# Mutating a minibinder against the toxin RelG

Our target was the toxin RelG, from Actinomycetes: MSEAKVVLLPEARDDLEDLDGAAQKIVLKGLLKLRSEPAQRGAPLGSRRTGNLTGLRKLVVGNRDYRIVYDVQDDGTIVVVWVIGRRADDEVYRLAVARLETYTGDRRKRAILRQILDTAWGR

We started from this three-helix minibinder of 64 residues: QLKKMSKKELKEFSKKKIKKMEKIIKESGEEDDEETDRKLNLLMGELFMHPDAFKIFVEWIEEQ

Folding the sequences together gives this model.
């Protein structure tokens, strides 16, 4: 079985770049793991709360200090990373919701996401 | 001095380390046991003795 392709939203790449070097190493290890069996790793994000968060997953890394919030396409071959953040109250979860709302409501952002997915699928 | 690599050498070194980590992850499956994490952390440490390796790693992940 081939590994999944992991792609980061521009905002998630910014999240990663904003972390210190120790945190970056922890998160990069997690991203590498998501290439293998991404639908089986981590846990559902917000599955008990809202339908629009039931498709997202989180991978908790670094002794529970960091979260990688991601989406797995239905066939398991593409992982889209939405948020990378240090655990603090509800900030990671609120940011994920805010980004989802932005990418569904903004024409330019929808086009960006479409382009990311098309590129990942080899189009 | 001996740690300083050319851009090309660092890229090949990084790819080797990343592929080794990927093999370890595949062999462990979805289980994250202590020994697997120790091996991965050691390789991450070796790789990140070279600060430019961060950008190479991110690019490698997205280019696959």
């Amino acid at each position: 079985m081939s590994e999944a392709k992991v792609v980061l939203l521009p905002e998630a790449r910014d999240d990663l770049e904003d972390l210190d070097g120790a945190a970056q190493k922890i998160v990069l290890k997690g991203l590498l793991k998501l290439r293998s069996e991404p639908a089986q790793r981590g846990a559902p994000l917000g599955s008990r709360r809202t339908g629009n968060l039931t498709g997202l997953r989180k991978l908790v890394v670094g002794n529970r200090d960091y979260r990688i919030v991601y989406d797995v396409q239905d066939d398991g071959t593409i992982v889209v990373v939405w948020v990378i953040g240090r655990r603090a109250d509800d900030e990671v979860y609120r940011l994920a919701v805010a980004r989802l709302e932005t990418y569904t409501g903004d024409r330019r952002k929808r086009a960006i996401l479409r382009q990311i997915l098309d590129t990942a699928w080899g189009r | 001095q001996l740690k300083k690599m050319s851009k090309k050498e660092l890229k090949e070194f990084s790819k080797k380390k990343i592929k080794k980590m990927e093999k370890i992850i595949k062999e462990s499956g979805e289980e994250d046991d202590e020994e697997t994490d120790r091996k991965l952390n050691l390789l991450m440490g070796e790789l990140f003795m070279h600060p430019d390796a961060f950008k190479i790693f991110v690019e490698w992940i997205e280019e696959q």

The site on RelG centered on a helix carrying the hydrophobic Leu28 and Leu32, bordered by Lys25, Lys29, Lys33 and Arg35. A nearby target strand offered Val6 and Leu8, and a loop offered Glu37 and Arg41.

Every complex here was modeled, so structures and binding outcomes alike were predictions rather than measurements. In each round, a script mutated the running best binder, initially the starting design, and the variant was compared with it.

## Round 1: p.Lys26His, p.Ile61Phe and p.Glu62Tyr

In the binder's first helix, Lys26 formed a salt bridge with target Glu3. In its third, Ile61 rested on target Val6, while Glu62 paired with target Arg13 and hydrogen-bonded to the backbone of target Leu8. The prediction for p.Lys26His, p.Ile61Phe and p.Glu62Tyr: probable impairment.

His26 met target Met1, Phe61 spread over target Val6, Leu31 and Arg35, and Tyr62 hydrogen-bonded to target Arg13. The extra packing may not have repaid the lost salt bridges. We kept the starting design.

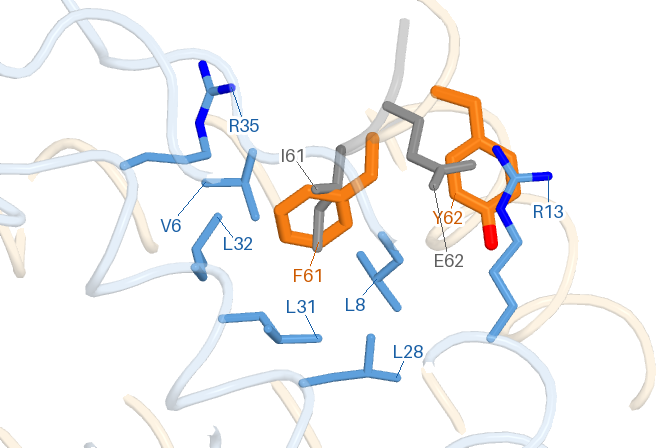
Binder p.Ile61Phe and p.Glu62Tyr near target Val6, Leu8, Arg13 and Arg35, with old side chains gray, new ones orange and target residues blue. These views use one predicted model apiece and draw its polar contacts as dashes; some don't hold up in repeat predictions, and the text doesn't count them.

## Round 2: p.Glu30Asp

Glu30, in the loop after the binder's first helix, lay against target Gln40. After p.Glu30Asp, predicted binding remained comparable.

The shorter Asp30 only grazed target Gln40 and Arg41, suggesting that the original contact had contributed little. The mutation was not retained.

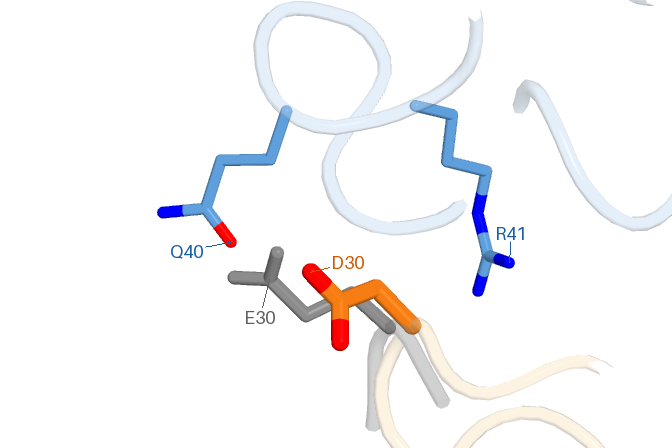
Binder p.Glu30Asp beside target Gln40 and Arg41.

## Round 3: p.Trp60Tyr

Trp60, on the binder's third helix, leaned on target Leu32 and Arg35. Per the model, p.Trp60Tyr probably enhanced recognition of RelG.

Tyr60 kept only the Leu32 contact, but binder Glu22 now packed against target Leu32 and Arg35, and binder Met44 reached target Lys29. Perhaps the smaller ring let other side chains settle closer. This variant became the running best.

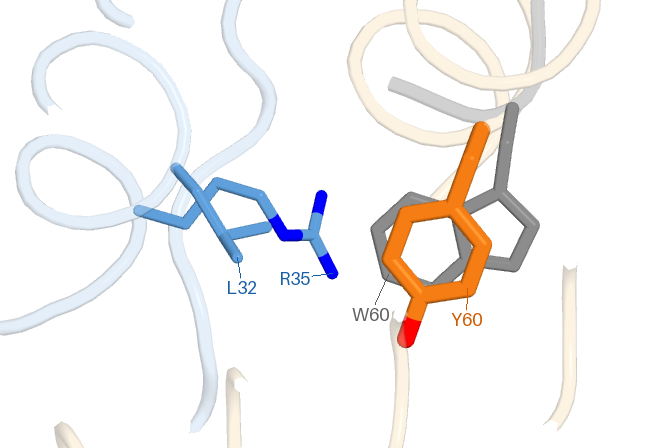
Binder p.Trp60Tyr beside target Leu32 and Arg35.

## Round 4: p.Met21Leu, p.Glu30Asp and p.Asp32Glu

The binder's first-helix Met21 covered target Leu32. In its loop, Glu30 now sat near the like-charged target Glu37, and Asp32 bridged target Lys33 and Arg41. With p.Met21Leu, p.Glu30Asp and p.Asp32Glu, the modeled interaction suffered badly.

Asp30 gained a salt bridge to target Arg41, but Leu21 scarcely reached target Leu32, Glu32 found no stable partner, and binder Asp37 lost target Lys33. Since p.Glu30Asp had been neutral earlier, the other mutations seemed likelier causes. None was kept.

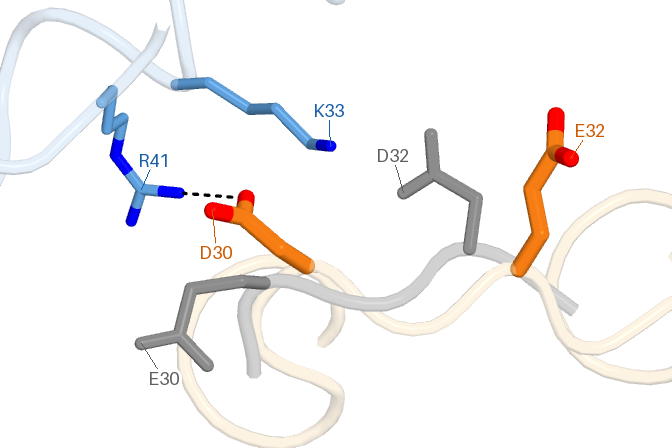
Binder p.Glu30Asp and p.Asp32Glu near target Lys33 and Arg41, with the old binder overlaid on the new pose.

## Round 5: p.Glu30Val, p.Asn41Asp and p.Phe57Ile

Binder Glu30 still faced target Glu37. Asn41, in the binder's second helix, hydrogen-bonded to target Lys29, and Phe57, in the third, touched target Leu28 and Leu32. We modified the binder through p.Glu30Val, p.Asn41Asp and p.Phe57Ile, and its predicted affinity rose.

Val30 nestled against target Glu37 and Arg41, Asp41 formed a salt bridge with target Lys29, and Ile57 kept target Leu28, although binder Tyr60 left target Leu32. Less repulsion and a new charge pair plausibly helped, but no mutation was tested alone. All three joined Tyr60 in the running best.

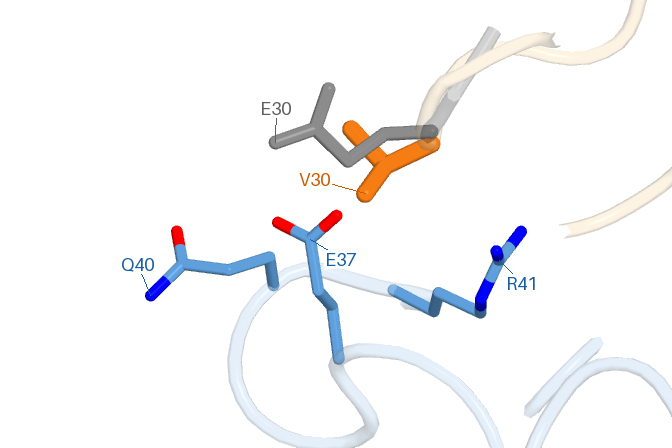
Binder p.Glu30Val among target Glu37, Gln40 and Arg41.

## Round 6: p.Leu2Val, p.Ser28Ala and p.Asp33Ser

The binder's loop residues Leu2 and Asp33 and first-helix Ser28 had no lasting contact with RelG. With p.Leu2Val, p.Ser28Ala and p.Asp33Ser, the computed grip neither tightened nor loosened.

The replacements also stayed clear of the target, which probably explained the tie. The running best stood.

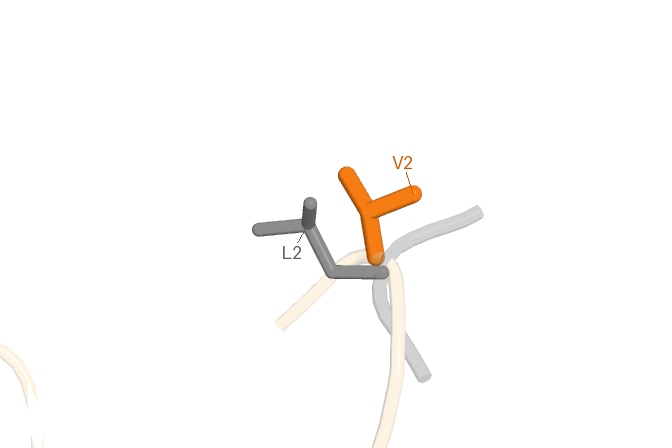
Binder p.Leu2Val, with no target residue close enough to draw.

## Round 7: p.Ile18Tyr, p.Ile25Tyr and p.Phe48Glu

Ile18 and Ile25, on the binder's first helix, both met target Leu32, and Ile25 also met target Lys33. Its second-helix Phe48 covered target Gln24, Lys25 and Leu28. The forecast for p.Ile18Tyr, p.Ile25Tyr and p.Phe48Glu: probable impairment, and a large one.

The variant could not be placed reliably, leaving no contacts to interpret. The tyrosines might have crowded target Leu32, or the glutamate might have put charge against a hydrophobic surface. We discarded it.

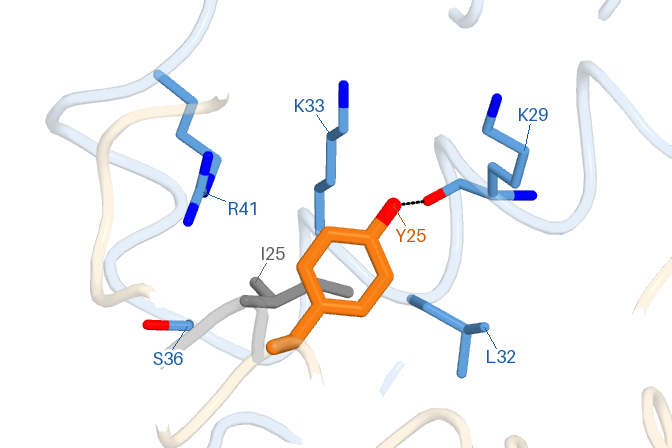
Binder p.Ile25Tyr with target Lys29, Leu32 and Lys33.

## Round 8: p.Thr36Val

Thr36, in the binder's second helix, had no regular partner on RelG. Expected binding after p.Thr36Val stayed much the same.

Val36 had none either, so exchanging a hydroxyl for a methyl group apparently mattered little here. We stayed with threonine.

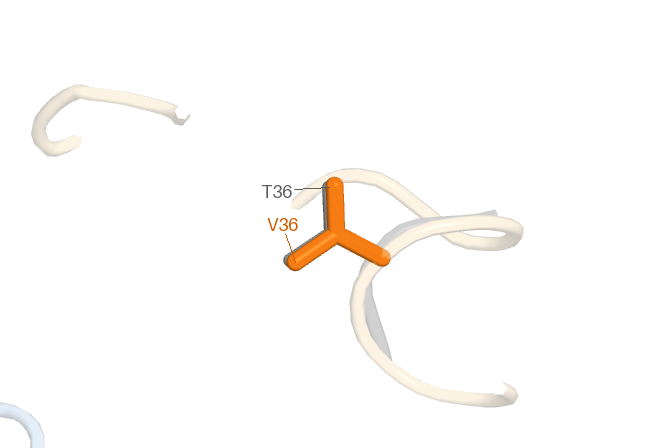
Binder p.Thr36Val, with no target residue within drawing range.

## Round 9: p.Leu2Val, p.Lys39Arg and p.Ala53Gly

Binder Leu2, second-helix Lys39 and third-helix Ala53 all lacked persistent target contacts. According to the model, p.Leu2Val, p.Lys39Arg and p.Ala53Gly probably left recognition intact.

The new residues did not engage RelG either. Binder Ile57 picked up target Leu32 without evident benefit, and the running best was unchanged.

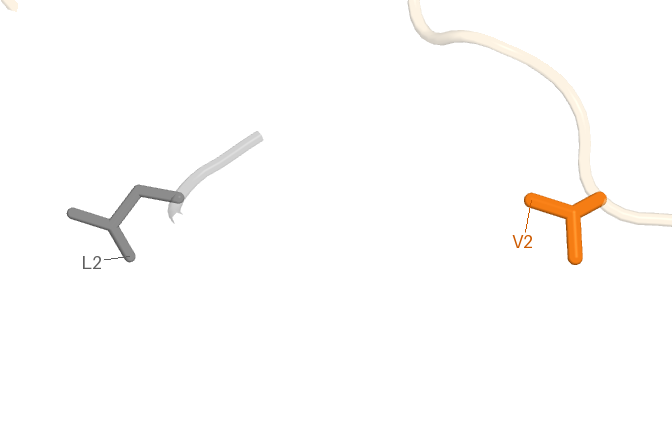
Binder p.Leu2Val, with the old binder overlaid on the new pose and no target residue near enough to show.

## Round 10: p.Met21Phe, p.Val30Glu and p.Phe48Tyr

On the binder, Met21 touched target Leu32, Val30 touched target Glu37 and Arg41, and Phe48 touched target Gln24, Lys25 and Leu28. Under p.Met21Phe, p.Val30Glu and p.Phe48Tyr, the predicted interaction suffered severely.

Phe21 spanned target Lys29, Leu32 and Lys33, but binder Ile18 came off that leucine. Glu30 again approached target Glu37, and Tyr48 lost target Gln24. Renewed repulsion and disturbed packing could both have contributed, and the variant was dropped.

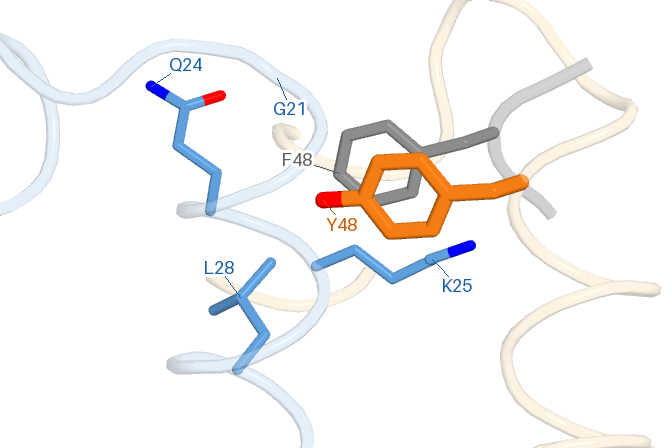
Binder p.Phe48Tyr near target Gly21, Gln24, Lys25 and Leu28.

## Round 11: p.Glu22Pro

Glu22, within the binder's first helix, formed a salt bridge with target Arg35 while lying near the acidic target Glu3. Once the binder carried p.Glu22Pro, its computed affinity fell sharply.

No dependable binding arrangement emerged. Proline lacks the backbone amide hydrogen that a helix uses, so it probably distorted this helix as well as removing the salt bridge. Glu22 stayed.

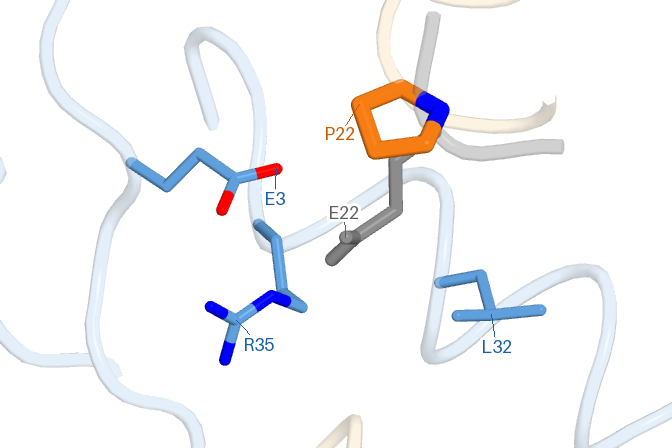
Binder p.Glu22Pro with target Glu3, Leu32 and Arg35.

## Round 12: p.Glu22Leu, p.Asp37Ile and p.Ile57Glu

Binder Glu22 paired with target Arg35, second-helix Asp37 paired with target Lys29 and Lys33, and binder Ile57 rested on target Leu28. With p.Glu22Leu, p.Asp37Ile and p.Ile57Glu, the modeled grip loosened drastically.

The complex was too uncertain to read. A chemical mismatch seemed likely, since hydrophobic groups replaced acids facing positive charges, and an acid replaced a hydrophobic group facing leucine. Nothing was carried forward.

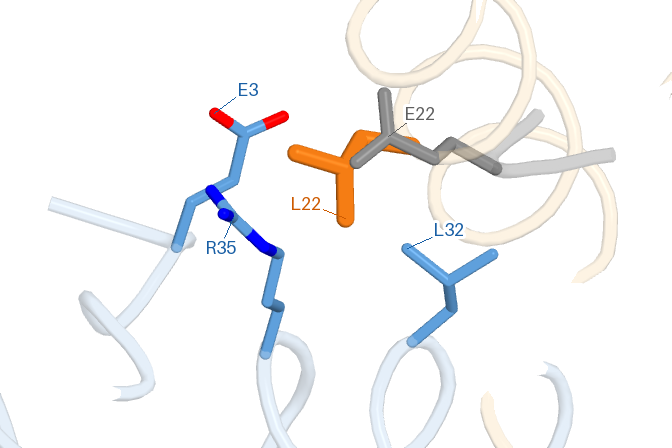
Binder p.Glu22Leu with target Glu3, Leu32 and Arg35.

## Round 13: p.Glu22Asp, p.Ile25Leu and p.Val30Glu

In the binder, Glu22 bridged to target Arg35, Ile25 lay on target Leu32 and Lys33, and Val30 met target Glu37 and Arg41. The prediction for p.Glu22Asp, p.Ile25Leu and p.Val30Glu: probable impairment, by a wide margin.

Asp22 and Leu25 kept the same partners. Glu30 made a backbone hydrogen bond to target Arg41 but brought its charge back beside target Glu37. Binder Ile18 lost target Leu32, and binder Lys26 lost its hydrogen bond to target Met1. The resemblance to round 10 cast suspicion on Glu30 without isolating it. The running best stood.

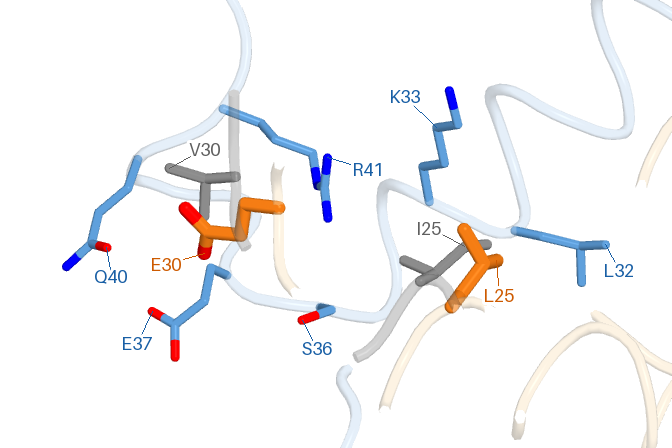
Binder p.Val30Glu and p.Ile25Leu near target Leu32, Lys33, Glu37 and Arg41.

## Round 14: p.Gly29Tyr, p.Val30Tyr and p.Phe48Thr

In the binder's loop, Gly29 brushed target Arg41 and Val30 lay against target Glu37 and Arg41. Binder Phe48 covered target Gln24, Lys25 and Leu28. After p.Gly29Tyr, p.Val30Tyr and p.Phe48Thr, predicted binding deteriorated greatly.

Tyr29 hydrogen-bonded to target Glu37, but Tyr30 disengaged, Thr48 retained only target Lys25, and binder Asp32 lost target Lys33. A reshaped loop or thinner cover over target Leu28 may have been responsible. We set the variant aside.

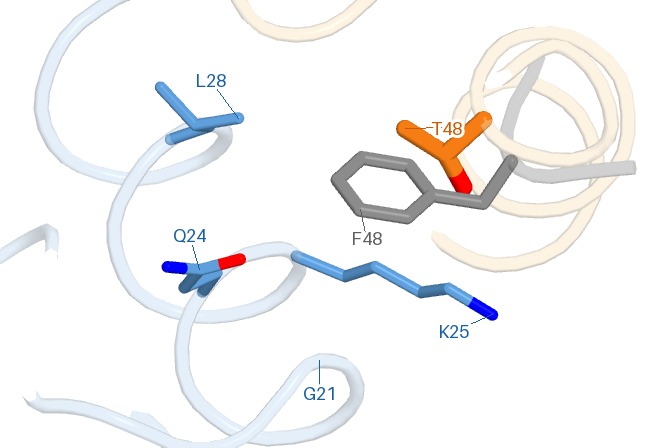
Binder p.Phe48Thr near target Gly21, Gln24, Lys25 and Leu28.

## Round 15: p.Phe48Leu, p.Phe54Ile and p.Gln64Lys

Binder Phe48 shared target Gln24 and Leu28 with third-helix Phe54, which also reached target Leu16 and Glu17. The binder's terminal Gln64 touched target Arg35. Through p.Phe48Leu, p.Phe54Ile and p.Gln64Lys, expected affinity held steady.

Leu48 and Ile54 covered less but both kept target Leu28, while Lys64 merely skimmed target Lys5. The preserved hydrophobic contact, plus a new salt bridge from binder Asp41 to target Lys25, may have offset the losses. These mutations were not adopted.

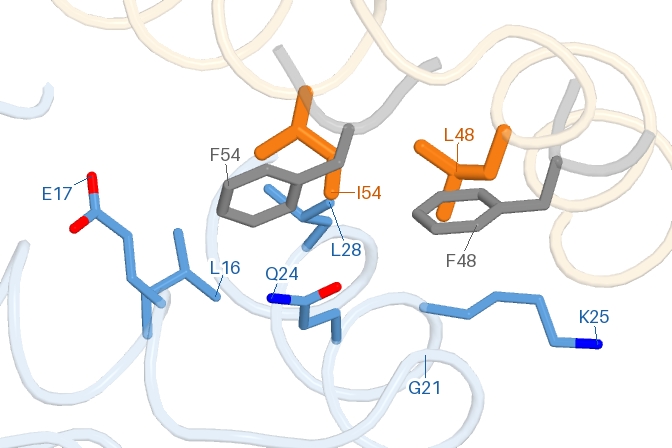
Binder p.Phe54Ile and p.Phe48Leu near target Leu16, Gln24, Lys25 and Leu28.

## Round 16: p.Glu22Gln, p.Ile61Met and p.Glu62Met

Binder Glu22 and Glu62 paired with target Arg35 and Arg13, respectively, and binder Ile61 sat against target Val6 and Leu32. Per the model, p.Glu22Gln, p.Ile61Met and p.Glu62Met probably left recognition as it was.

Both salt bridges vanished, but Gln22 hydrogen-bonded to target Arg35 and Met62 met target Val7. Met61 contacted target Val6, Leu31, Leu32 and Arg35 and added backbone hydrogen bonds. Gains and losses seemingly balanced, and we kept the running best.

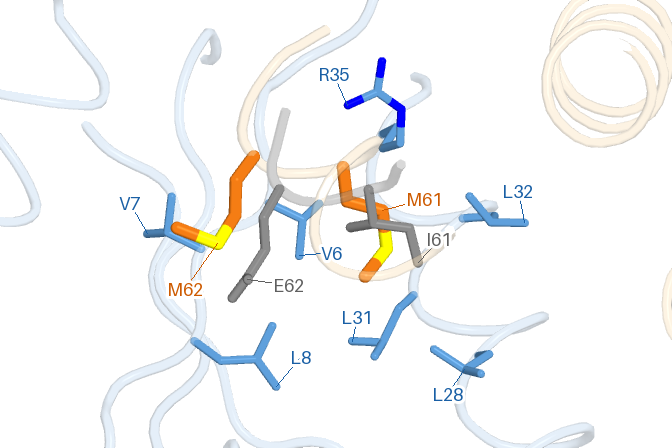
Binder p.Ile61Met and p.Glu62Met near target Val6, Val7, Leu31, Leu32 and Arg35.

## Round 17: p.Lys20Glu

Lys20, on the binder's first helix, made no sustained contact with RelG. The computed interaction was essentially unaffected by p.Lys20Glu.

Glu20 found no target partner either, presumably why even a charge reversal was tolerated. Lys20 remained.

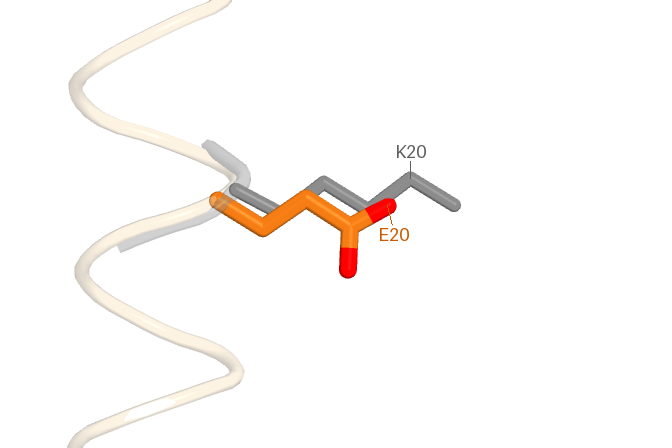
Binder p.Lys20Glu, with no target residue close enough to appear.

## Round 18: p.Ile61Arg

Ile61, on the binder's third helix, lay against target Val6 and Leu32. The predicted grip of the p.Ile61Arg variant loosened dramatically.

Arg61 only brushed the surrounding target residues, while binder Ile18 and Glu62 lost their packing against target Leu32 and Leu8, respectively. A long, positive side chain probably fitted poorly in a hydrophobic patch edged by target Arg35. We retained isoleucine.

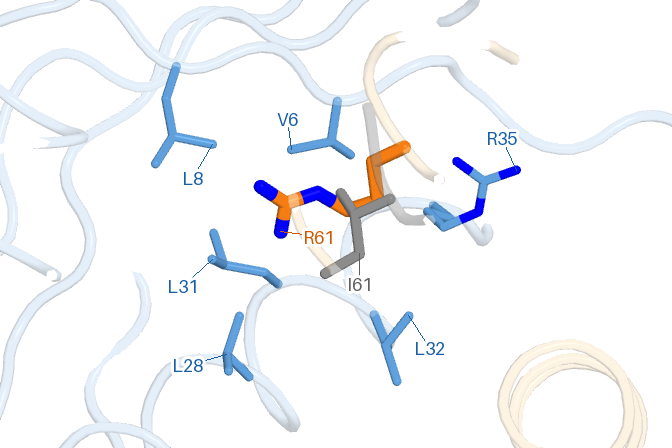
Binder p.Ile61Arg among target Val6, Leu8, Leu28, Leu31, Leu32 and Arg35.

## The design with p.Glu30Val, p.Asn41Asp, p.Phe57Ile and p.Trp60Tyr

The best design overall came from round 5 and included the mutation from round 3: QLKKMSKKELKEFSKKKIKKMEKIIKESGVEDDEETDRKLDLLMGELFMHPDAFKIIVEYIEEQ

It was predicted to bind far better than the starting design, and its interface was modeled with confidence.

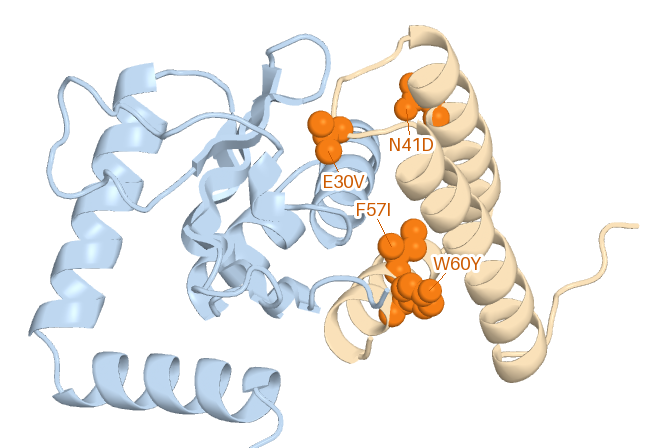
The whole final complex, with RelG pale blue, the binder pale orange and side chains that differ from the start as orange spheres.

So what did RelG want from a binder? The predictions favored a hydrophobic center, with binder Ile18, Met21, Ile25 and Ile61 around target Leu32, and binder Met44, Phe48, Phe54 and Ile57 around target Leu28. Large rings were not always needed. Tyrosine outperformed tryptophan at binder position 60, and leucine at 48 and isoleucine at 54 were tolerated in combination.

Around that center, they favored acids facing the target's positive charges: binder Asp32, Asp37 and Asp41 at target Lys29 and Lys33. Binder Glu22 and Glu62 paired with target arginines, although neutral replacements were tolerated when other contacts formed. At binder position 30, beside target Glu37, the best design had a small uncharged valine. Mutations away from the interface made little predicted difference.

The clearest things to avoid, on these predictions, were proline at binder position 22 and arginine at 61, each very costly alone. Less certainly, because they came with other mutations, the models disfavored glutamate at 30 or 32, aromatic rings at 18, 21 and 25, and polar or charged side chains at 48 and 57.